Designing a minibinder against a DUF1905 domain-containing protein

The target is a DUF1905 domain-containing protein from Micrococcales.

Target sequence: MTDSLVFSGEIVNPEWMPSWSVIEVPGSKEFFGTGKSVKADTTVDGVAVTSALMPTGQGDHFISVSAALRKKLKKDVGDRVDVVIGRLTAK

Starting binder sequence: SLEEYMAIFDVDNPDFDKALNRVFAKIKAGDPAKLPLADRFHDLMSDGMKDKEEAARVSMAIMN

All structures and binding effects here are predicted by computation, and none was measured experimentally.

Round 1. What does F24M+F41Y do to the binder, whose Phe24 rests against target Met17, Trp20 and Phe62, and whose Phe41 also meets Trp20?

Prediction: Affinity is expected to stay about the same, and the starting binder remains the parent sequence on which substitutions are made. Met24 trades target Phe62 for Trp16, while Tyr41 keeps target Trp20. Both replacements probably still cover this nonpolar patch adequately.

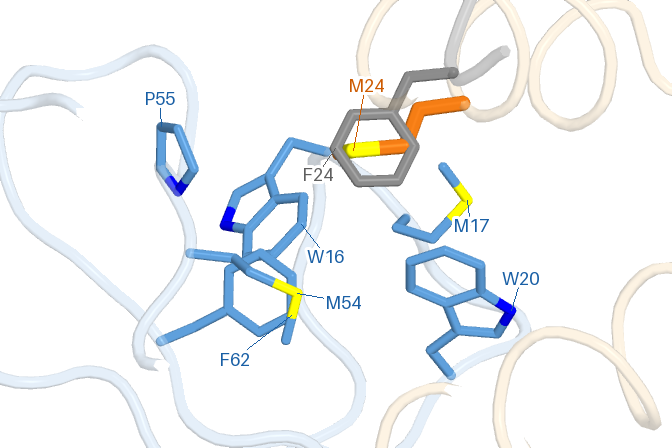
F24M near target Trp16, Met17, Trp20 and Phe62, with the old side chain gray, the new one orange and target residues blue. In every panel, a dashed line is a polar contact in that particular model; some don't hold up in repeat predictions, and the text doesn't count them.

Round 2. Binder Ile27 lies against target Met17, and binder Gly48 grazes target Lys39, Thr50, Ser51 and Ala52. What follows from I27R+G48F?

Prediction: The pair is predicted to impair binding severely, and no reliable pose emerges. A charge beside methionine or a ring in glycine's small space could be responsible.

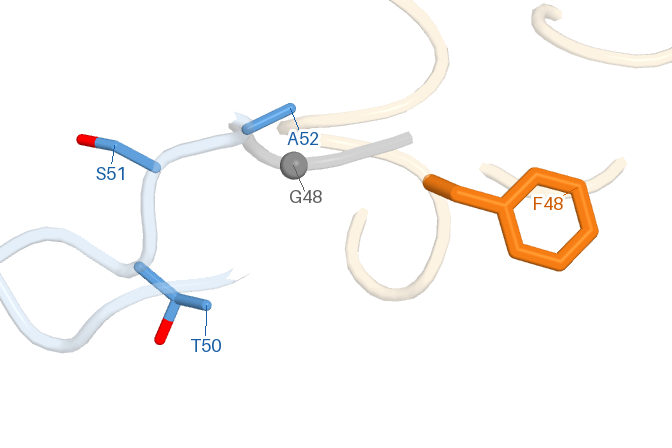
G48F laid onto the parent's pose, beside target Thr50, Ser51 and Ala52.

Round 3. How does K28Y+A38W+D47S+G48Y fare? Binder Lys28 contacts target Trp16, the Ala38 backbone hydrogen-bonds to target Trp20, and Asp47 and Gly48 skim the area around target Thr50.

Prediction: The modelled interface deteriorates, leaving the binder's placement uncertain. Crowding at position 48 is again plausible, though the other substitutions may contribute.

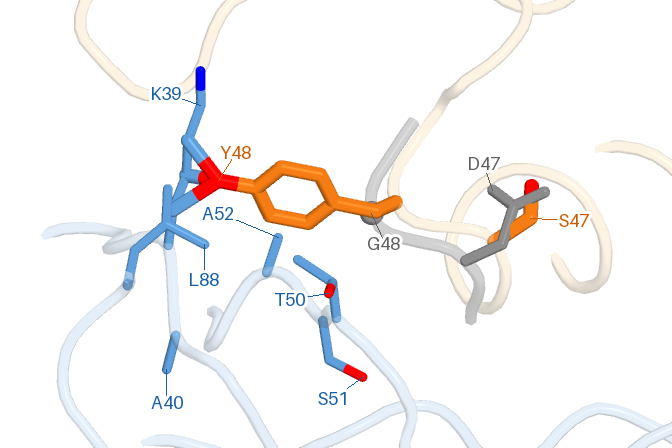
G48Y and D47S near target Lys39, Thr50, Ser51 and Ala52.

Round 4. Binder Asp17 touches target Lys36 and Pro55 and hydrogen-bonds to the backbone and side chain of target Ser37. Binder Asp15 and Leu35 lack steady contacts, while Ala38 bonds to target Trp20. What about D15K+D17N+L35R+A38Y?

Prediction: Predicted affinity hardly moves, so the parent sequence stays. Asn17 retains the bond to the target's Ser37 backbone, Tyr38 retains its backbone bond, and both Arg35 and Tyr38 reach target Met17. Asparagine's resemblance to aspartate in shape may explain the tolerance.

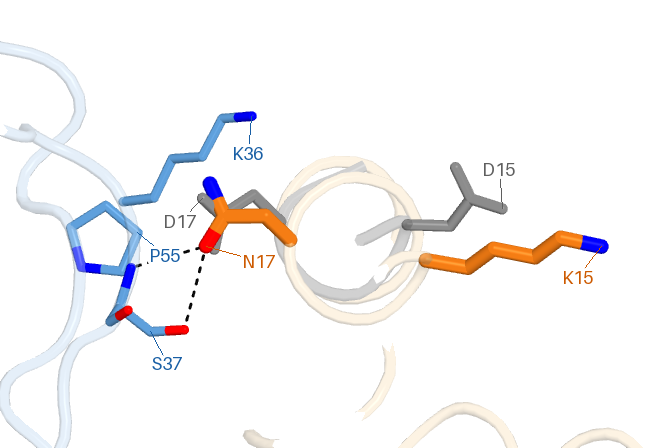
D17N and D15K with target Lys36, Ser37 and Pro55.

Round 5. Does L20M+K28R matter, given that binder Leu20 sits against target Met54 and Lys28 against target Trp16?

Prediction: The modelled interface is about as good as before, and neither substitution is kept. Met20 still meets target Met54, while Arg28 shifts to target Met17. Each preserves its predecessor's chemical character, which likely limits the effect.

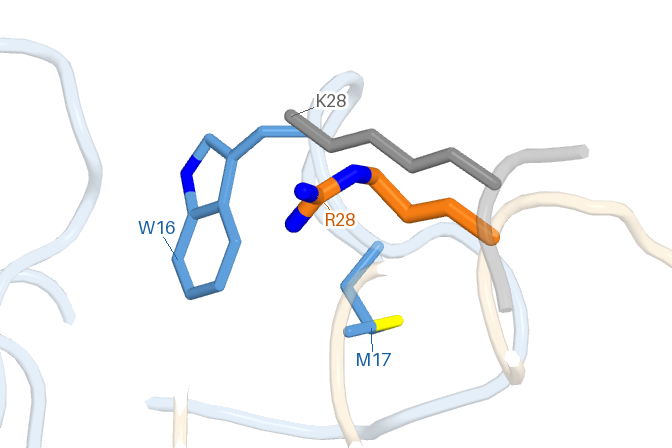
K28R beside target Trp16 and Met17.

Round 6. What comes of D17A+L20I+F24W+G48A? In the parent sequence, Asp17 bonds to target Ser37, Leu20 meets target Met54, Phe24 covers the patch around target Trp20, and Gly48 makes only glancing contact.

Prediction: This combination is expected to reduce affinity, and it yields no dependable pose. Alanine cannot supply aspartate's side-chain hydrogen bonds, a possible cause alongside the three changes in shape.

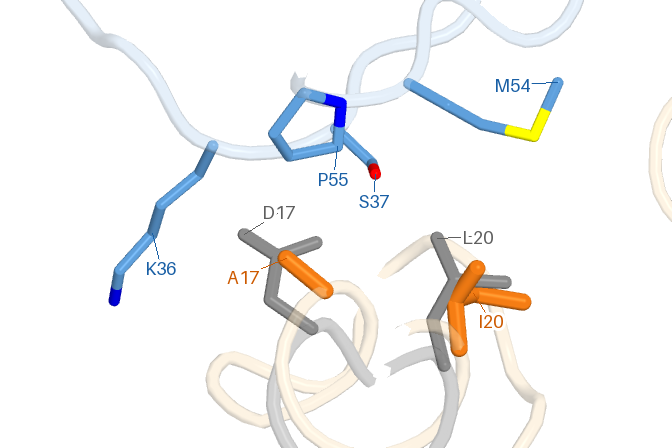
D17A and L20I laid onto the parent's pose, near target Lys36, Ser37, Met54 and Pro55.

Round 7. Binder Val11 nestles against target Ser37, Val38 and Lys39, close to where binder Asp17 bonds. Asp43 brushes target Ser66 and Ala67, and Asp47 brushes target Thr50. What does V11A+D17Q+D43S+D47E do?

Prediction: Predicted affinity is lower, with the new contacts unresolved. Alanine offers less packing surface, and glutamine may be too long for the bond that asparagine preserves.

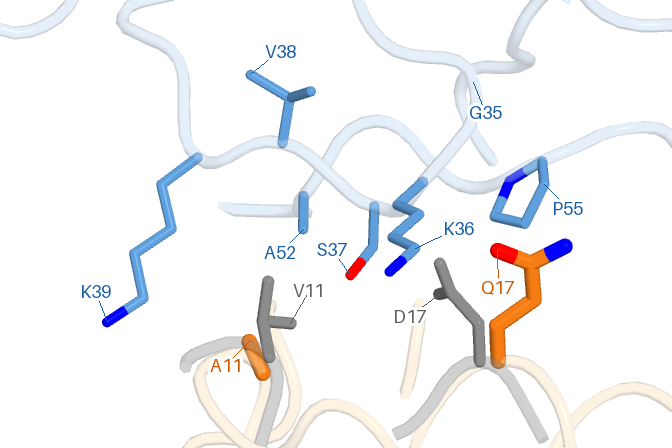
D17Q and V11A near target Lys36, Ser37, Val38 and Lys39.

Round 8. Binder Lys28 touches target Trp16, Ala38 and Phe41 both engage target Trp20, and Asp17 holds target Ser37. How does the design respond to D17H+K28A+A38L+F41L?

Prediction: The modelled interface deteriorates sharply, and the binder has no clear position. Histidine may fit poorly beside target Ser37 while the other substitutions disturb packing at the tryptophans.

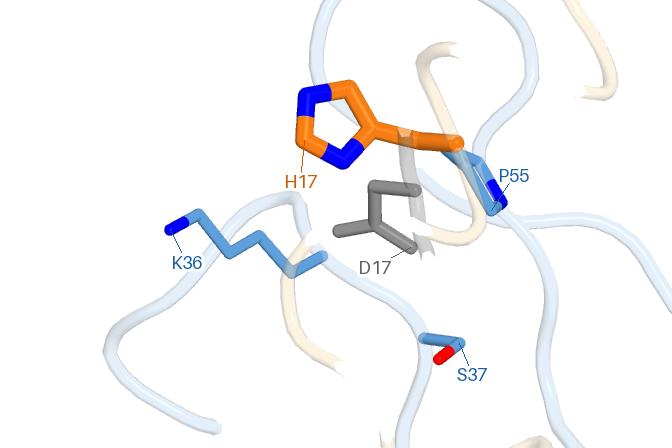
D17H with target Lys36, Ser37 and Pro55.

Round 9. What happens with D17L+H42N? Binder Asp17 bonds to target Ser37, while binder His42 lies against target Trp20 and Ser21 and hydrogen-bonds to the Ser21 backbone and, through its own backbone, to target Ser64.

Prediction: The pair is predicted to diminish binding, without a trustworthy pose. Leucine has no polar group and asparagine no ring, so two separate attachment points may weaken together.

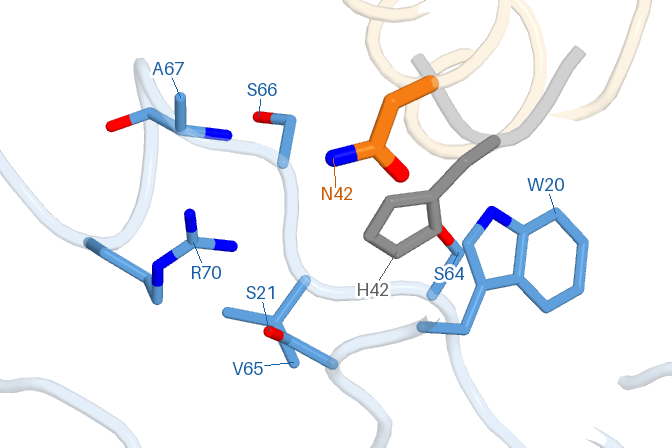
H42N among target Trp20, Ser21, Ser64 and Ser66.

Round 10. Binder Asp39 only grazes target Ser19, whereas Asp17, Ala38 and His42 hydrogen-bond to target Ser37, Trp20 and Ser21, respectively. Where does D17Q+A38L+D39E+H42Y lead?

Prediction: Predicted affinity is much lower, and the arrangement of the complex is uncertain. All four side chains grow, perhaps pushing hydrogen-bond partners apart, but no single one can be blamed.

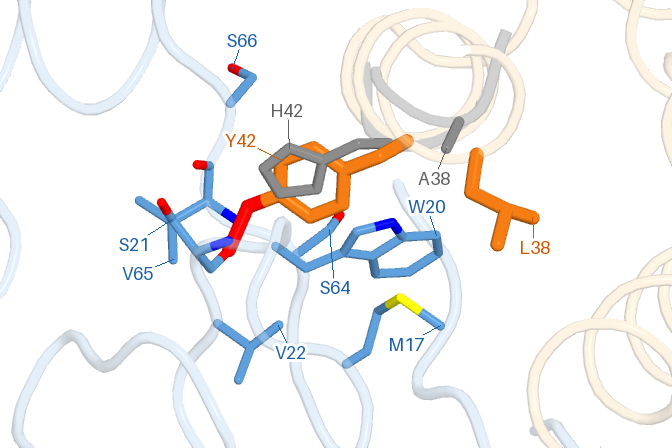
H42Y and A38L near target Met17, Trp20, Ser21 and Ser64.

Round 11. Binder Met45 contacts target Trp20 and Met54, Ser46 hydrogen-bonds to target Ser64 and Ser66, and binder Asp39 and Asp43 sit at the fringe. What is the effect of D39I+D43A+M45V+S46N?

Prediction: Little change in affinity is expected, and the parent sequence is retained. Val45 keeps both packing partners, while Asn46 still bonds to both target serines and adds target Thr50 and Leu69. A compact polar residue seems sufficient at 46.

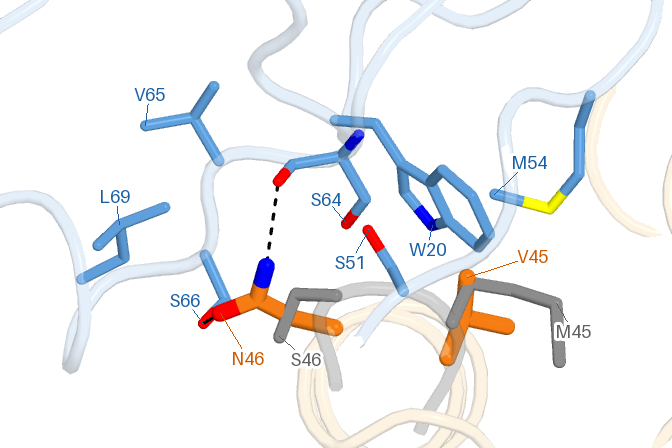
S46N and M45V with target Trp20, Met54, Ser64, Ser66 and Leu69.

Round 12. What about V11F+F16M+F41A+D47N, when binder Val11 and Phe16 both meet target Ser37, Phe41 meets target Trp20, and Asp47 skims target Thr50?

Prediction: Predicted affinity is similar, and the set is not carried forward. Phe11 adds target Ala52, while binder Met16, Ala41 and Asn47 make only faint contact. The ring at 41 appears dispensable, unless gains elsewhere mask its loss.

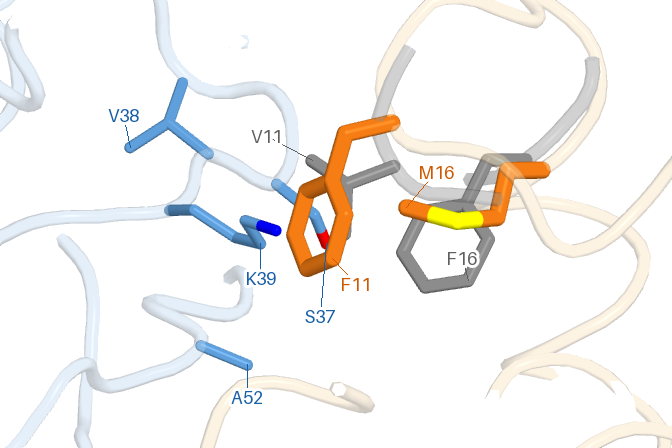
V11F and F16M beside target Ser37, Val38, Lys39 and Ala52.

Round 13. Binder Lys28 touches target Trp16, Ala38 bonds to target Trp20, Asp39 grazes target Ser19, and Met45 spans target Trp20 and Met54. How does K28R+A38Y+D39Q+M45S fare?

Prediction: The set is expected to enhance affinity, and this variant becomes the parent sequence. Arg28 adds target Met17, Tyr38 keeps the backbone bond, Gln39 hydrogen-bonds to the target's Ser19 backbone, and Ser45 stays against target Trp20. Binder Asp43 and Ser46 gain bonds to target Ser66 and the Ser64 backbone, respectively. Glutamine's amide can donate a hydrogen bond, and a smaller residue at 45 may let the helix settle, but the contributions cannot be separated.

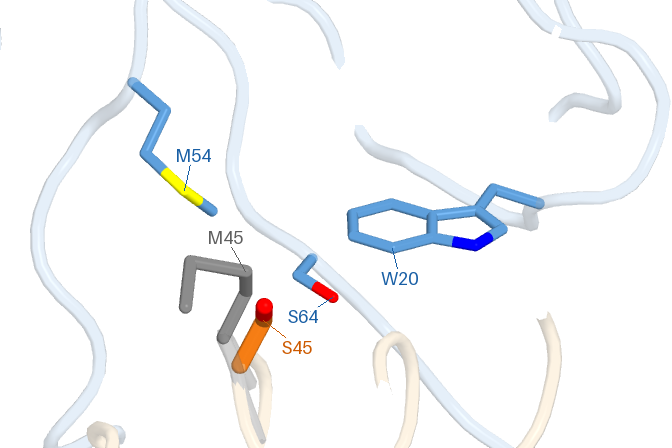
M45S near target Trp20, Met54 and Ser64.

Round 14. What does V11D+D17Y+R28I+D47Q bring? Binder Val11 and Asp17 engage the target loop around Ser37, Arg28 touches target Trp16 and Met17, and the Asp47 backbone now bonds to target Thr50.

Prediction: These substitutions are predicted to diminish binding greatly, and no settled pose results. A charge at a packing position and a bulky ring replacing aspartate could both disrupt the hold on that loop.

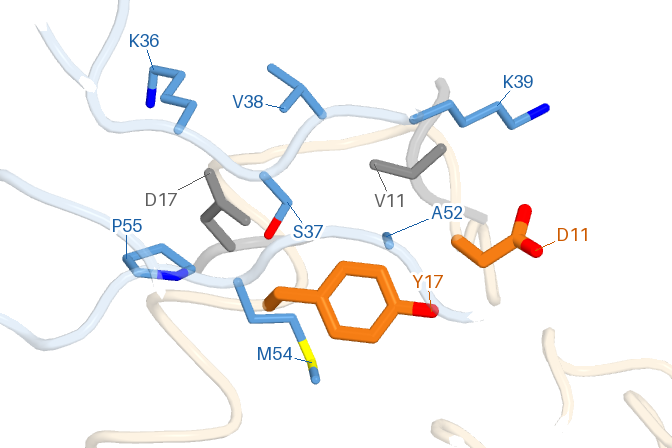
D17Y and V11D laid onto the parent's pose, near target Lys36, Ser37, Val38 and Lys39.

Round 15. Binder His42 now hydrogen-bonds to target Ser64 and the Ser21 backbone, Arg28 meets target Trp16 and Met17, and binder Asn13 and Pro32 have no stable contacts. What follows from N13S+R28K+P32A+H42F?

Prediction: The modelled interface deteriorates. Binder Ser13 and Ala32 remain uninvolved, and Lys28 touches only target Trp16. Phe42 keeps most of histidine's packing but neither hydrogen bond, suggesting that this site favors a ring with polar atoms.

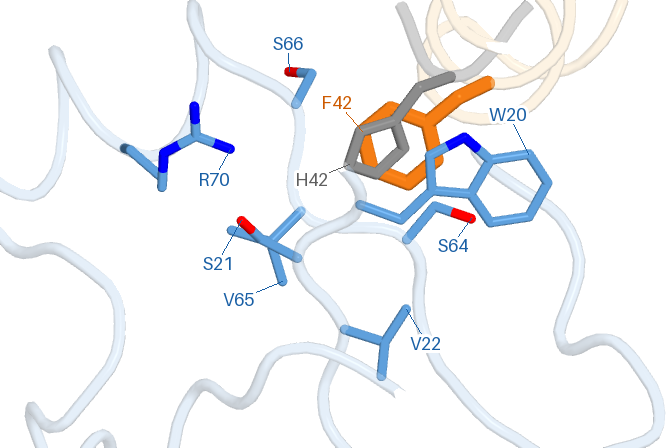
H42F among target Trp20, Ser21, Ser64 and Val65.

Round 16. How does D17A+F24I+R28W+S46Y play out? Binder Asp17 bonds to target Ser37, Phe24 and Arg28 share target Met17, and Ser46 bonds to the backbones and side chains of target Ser64 and Ser66.

Prediction: Predicted affinity is far lower, with no reliable placement. Tyrosine may be too large where serine and asparagine fit, and losing Asp17 probably compounds the problem.

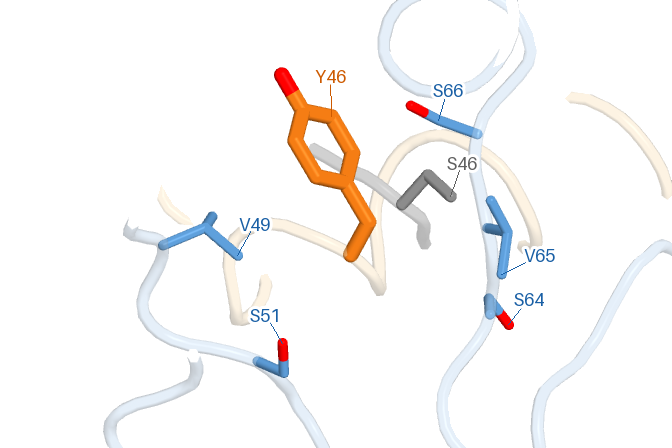
S46Y beside target Ser51, Ser64, Val65 and Ser66.

Round 17. Binder Tyr38, His42 and Ser45 all engage target Trp20, and Asp43 bonds to target Ser66. What results from Y38L+H42F+D43E+S45M, all on one helix?

Prediction: The combination is expected to reduce affinity substantially, and its contacts cannot be assigned. Phenylalanine again removes histidine's polar atoms. The drop exceeds that in round 15, hinting that the accompanying substitutions also matter.

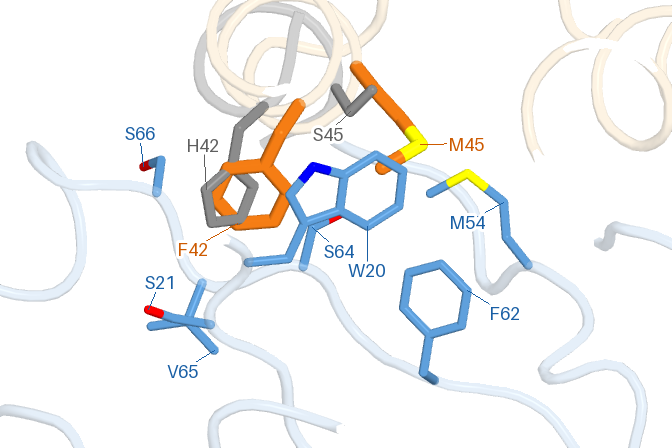
H42F and S45M with target Trp20, Ser21, Met54 and Ser64.

Round 18. Binder Ala19 has no steady target contact, while binder Asp43 hydrogen-bonds to target Ser66. What does A19I+D43Q do?

Prediction: The pair is predicted to boost binding greatly and is kept. Ile19 likewise has no steady partner, and Gln43 merely brushes target Ser66 and Ala68. The binder's His42 backbone gains a bond to target Ser64, while Arg28 loses target Met17. These contacts do not explain so large a gain. Better packing within the binder or removal of a charge at the interface edge might contribute.

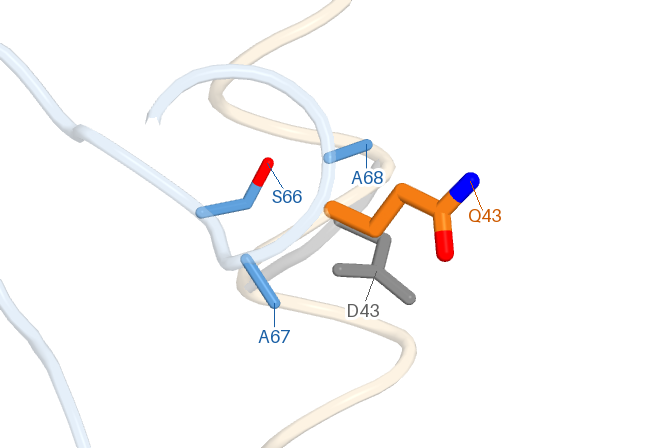
D43Q near target Ser66, Ala67 and Ala68.

The best design is that of round 18, carrying A19I+K28R+A38Y+D39Q+D43Q+M45S. Its interface is modelled with confidence, and its predicted affinity is far higher than the starting binder's.

Final binder sequence: SLEEYMAIFDVDNPDFDKILNRVFAKIRAGDPAKLPLYQRFHQLSSDGMKDKEEAARVSMAIMN

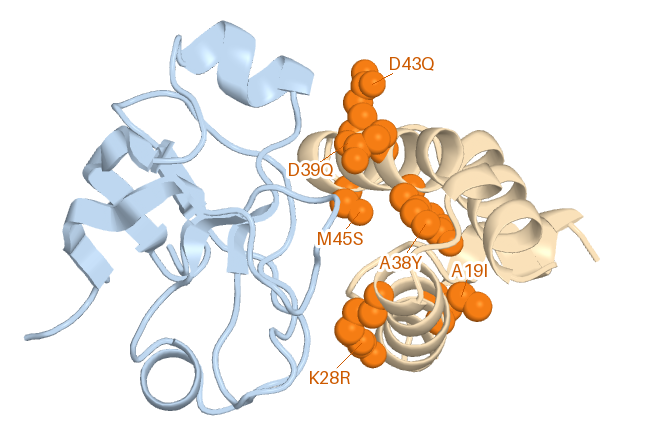
The whole final complex, with the target pale blue, the binder pale orange and side chains that differ from the start as orange spheres.

The predictions favor a binder that covers the target's nonpolar patch of Trp16, Met17, Trp20, Met54 and Phe62 and places hydrogen bonds on either side. Binder positions 20, 24 and 27 supply hydrophobic cover, with methionine tolerated at 20 and 24, and arginine or lysine lies alongside at 28. Positions 41 and 45 can accept smaller residues.

At the target's Ser37 loop, the favored binder residues are aspartate or asparagine at 17 and a sizeable nonpolar group at 11, and in the final design Asp12 adds a salt bridge to target Lys39. Toward target Ser21, Ser64 and Ser66, the preference is histidine at 42 and serine or asparagine at 46. Binder Arg28, Tyr38, Gln39 and Ser45 are favored as a group, as are Ile19 and Gln43.

The predictions argue against replacing binder His42 or Gly48, moving position 17 away from aspartate's shape, or placing leucine at 38 or a large ring at 46, although each of these was tried only alongside other substitutions.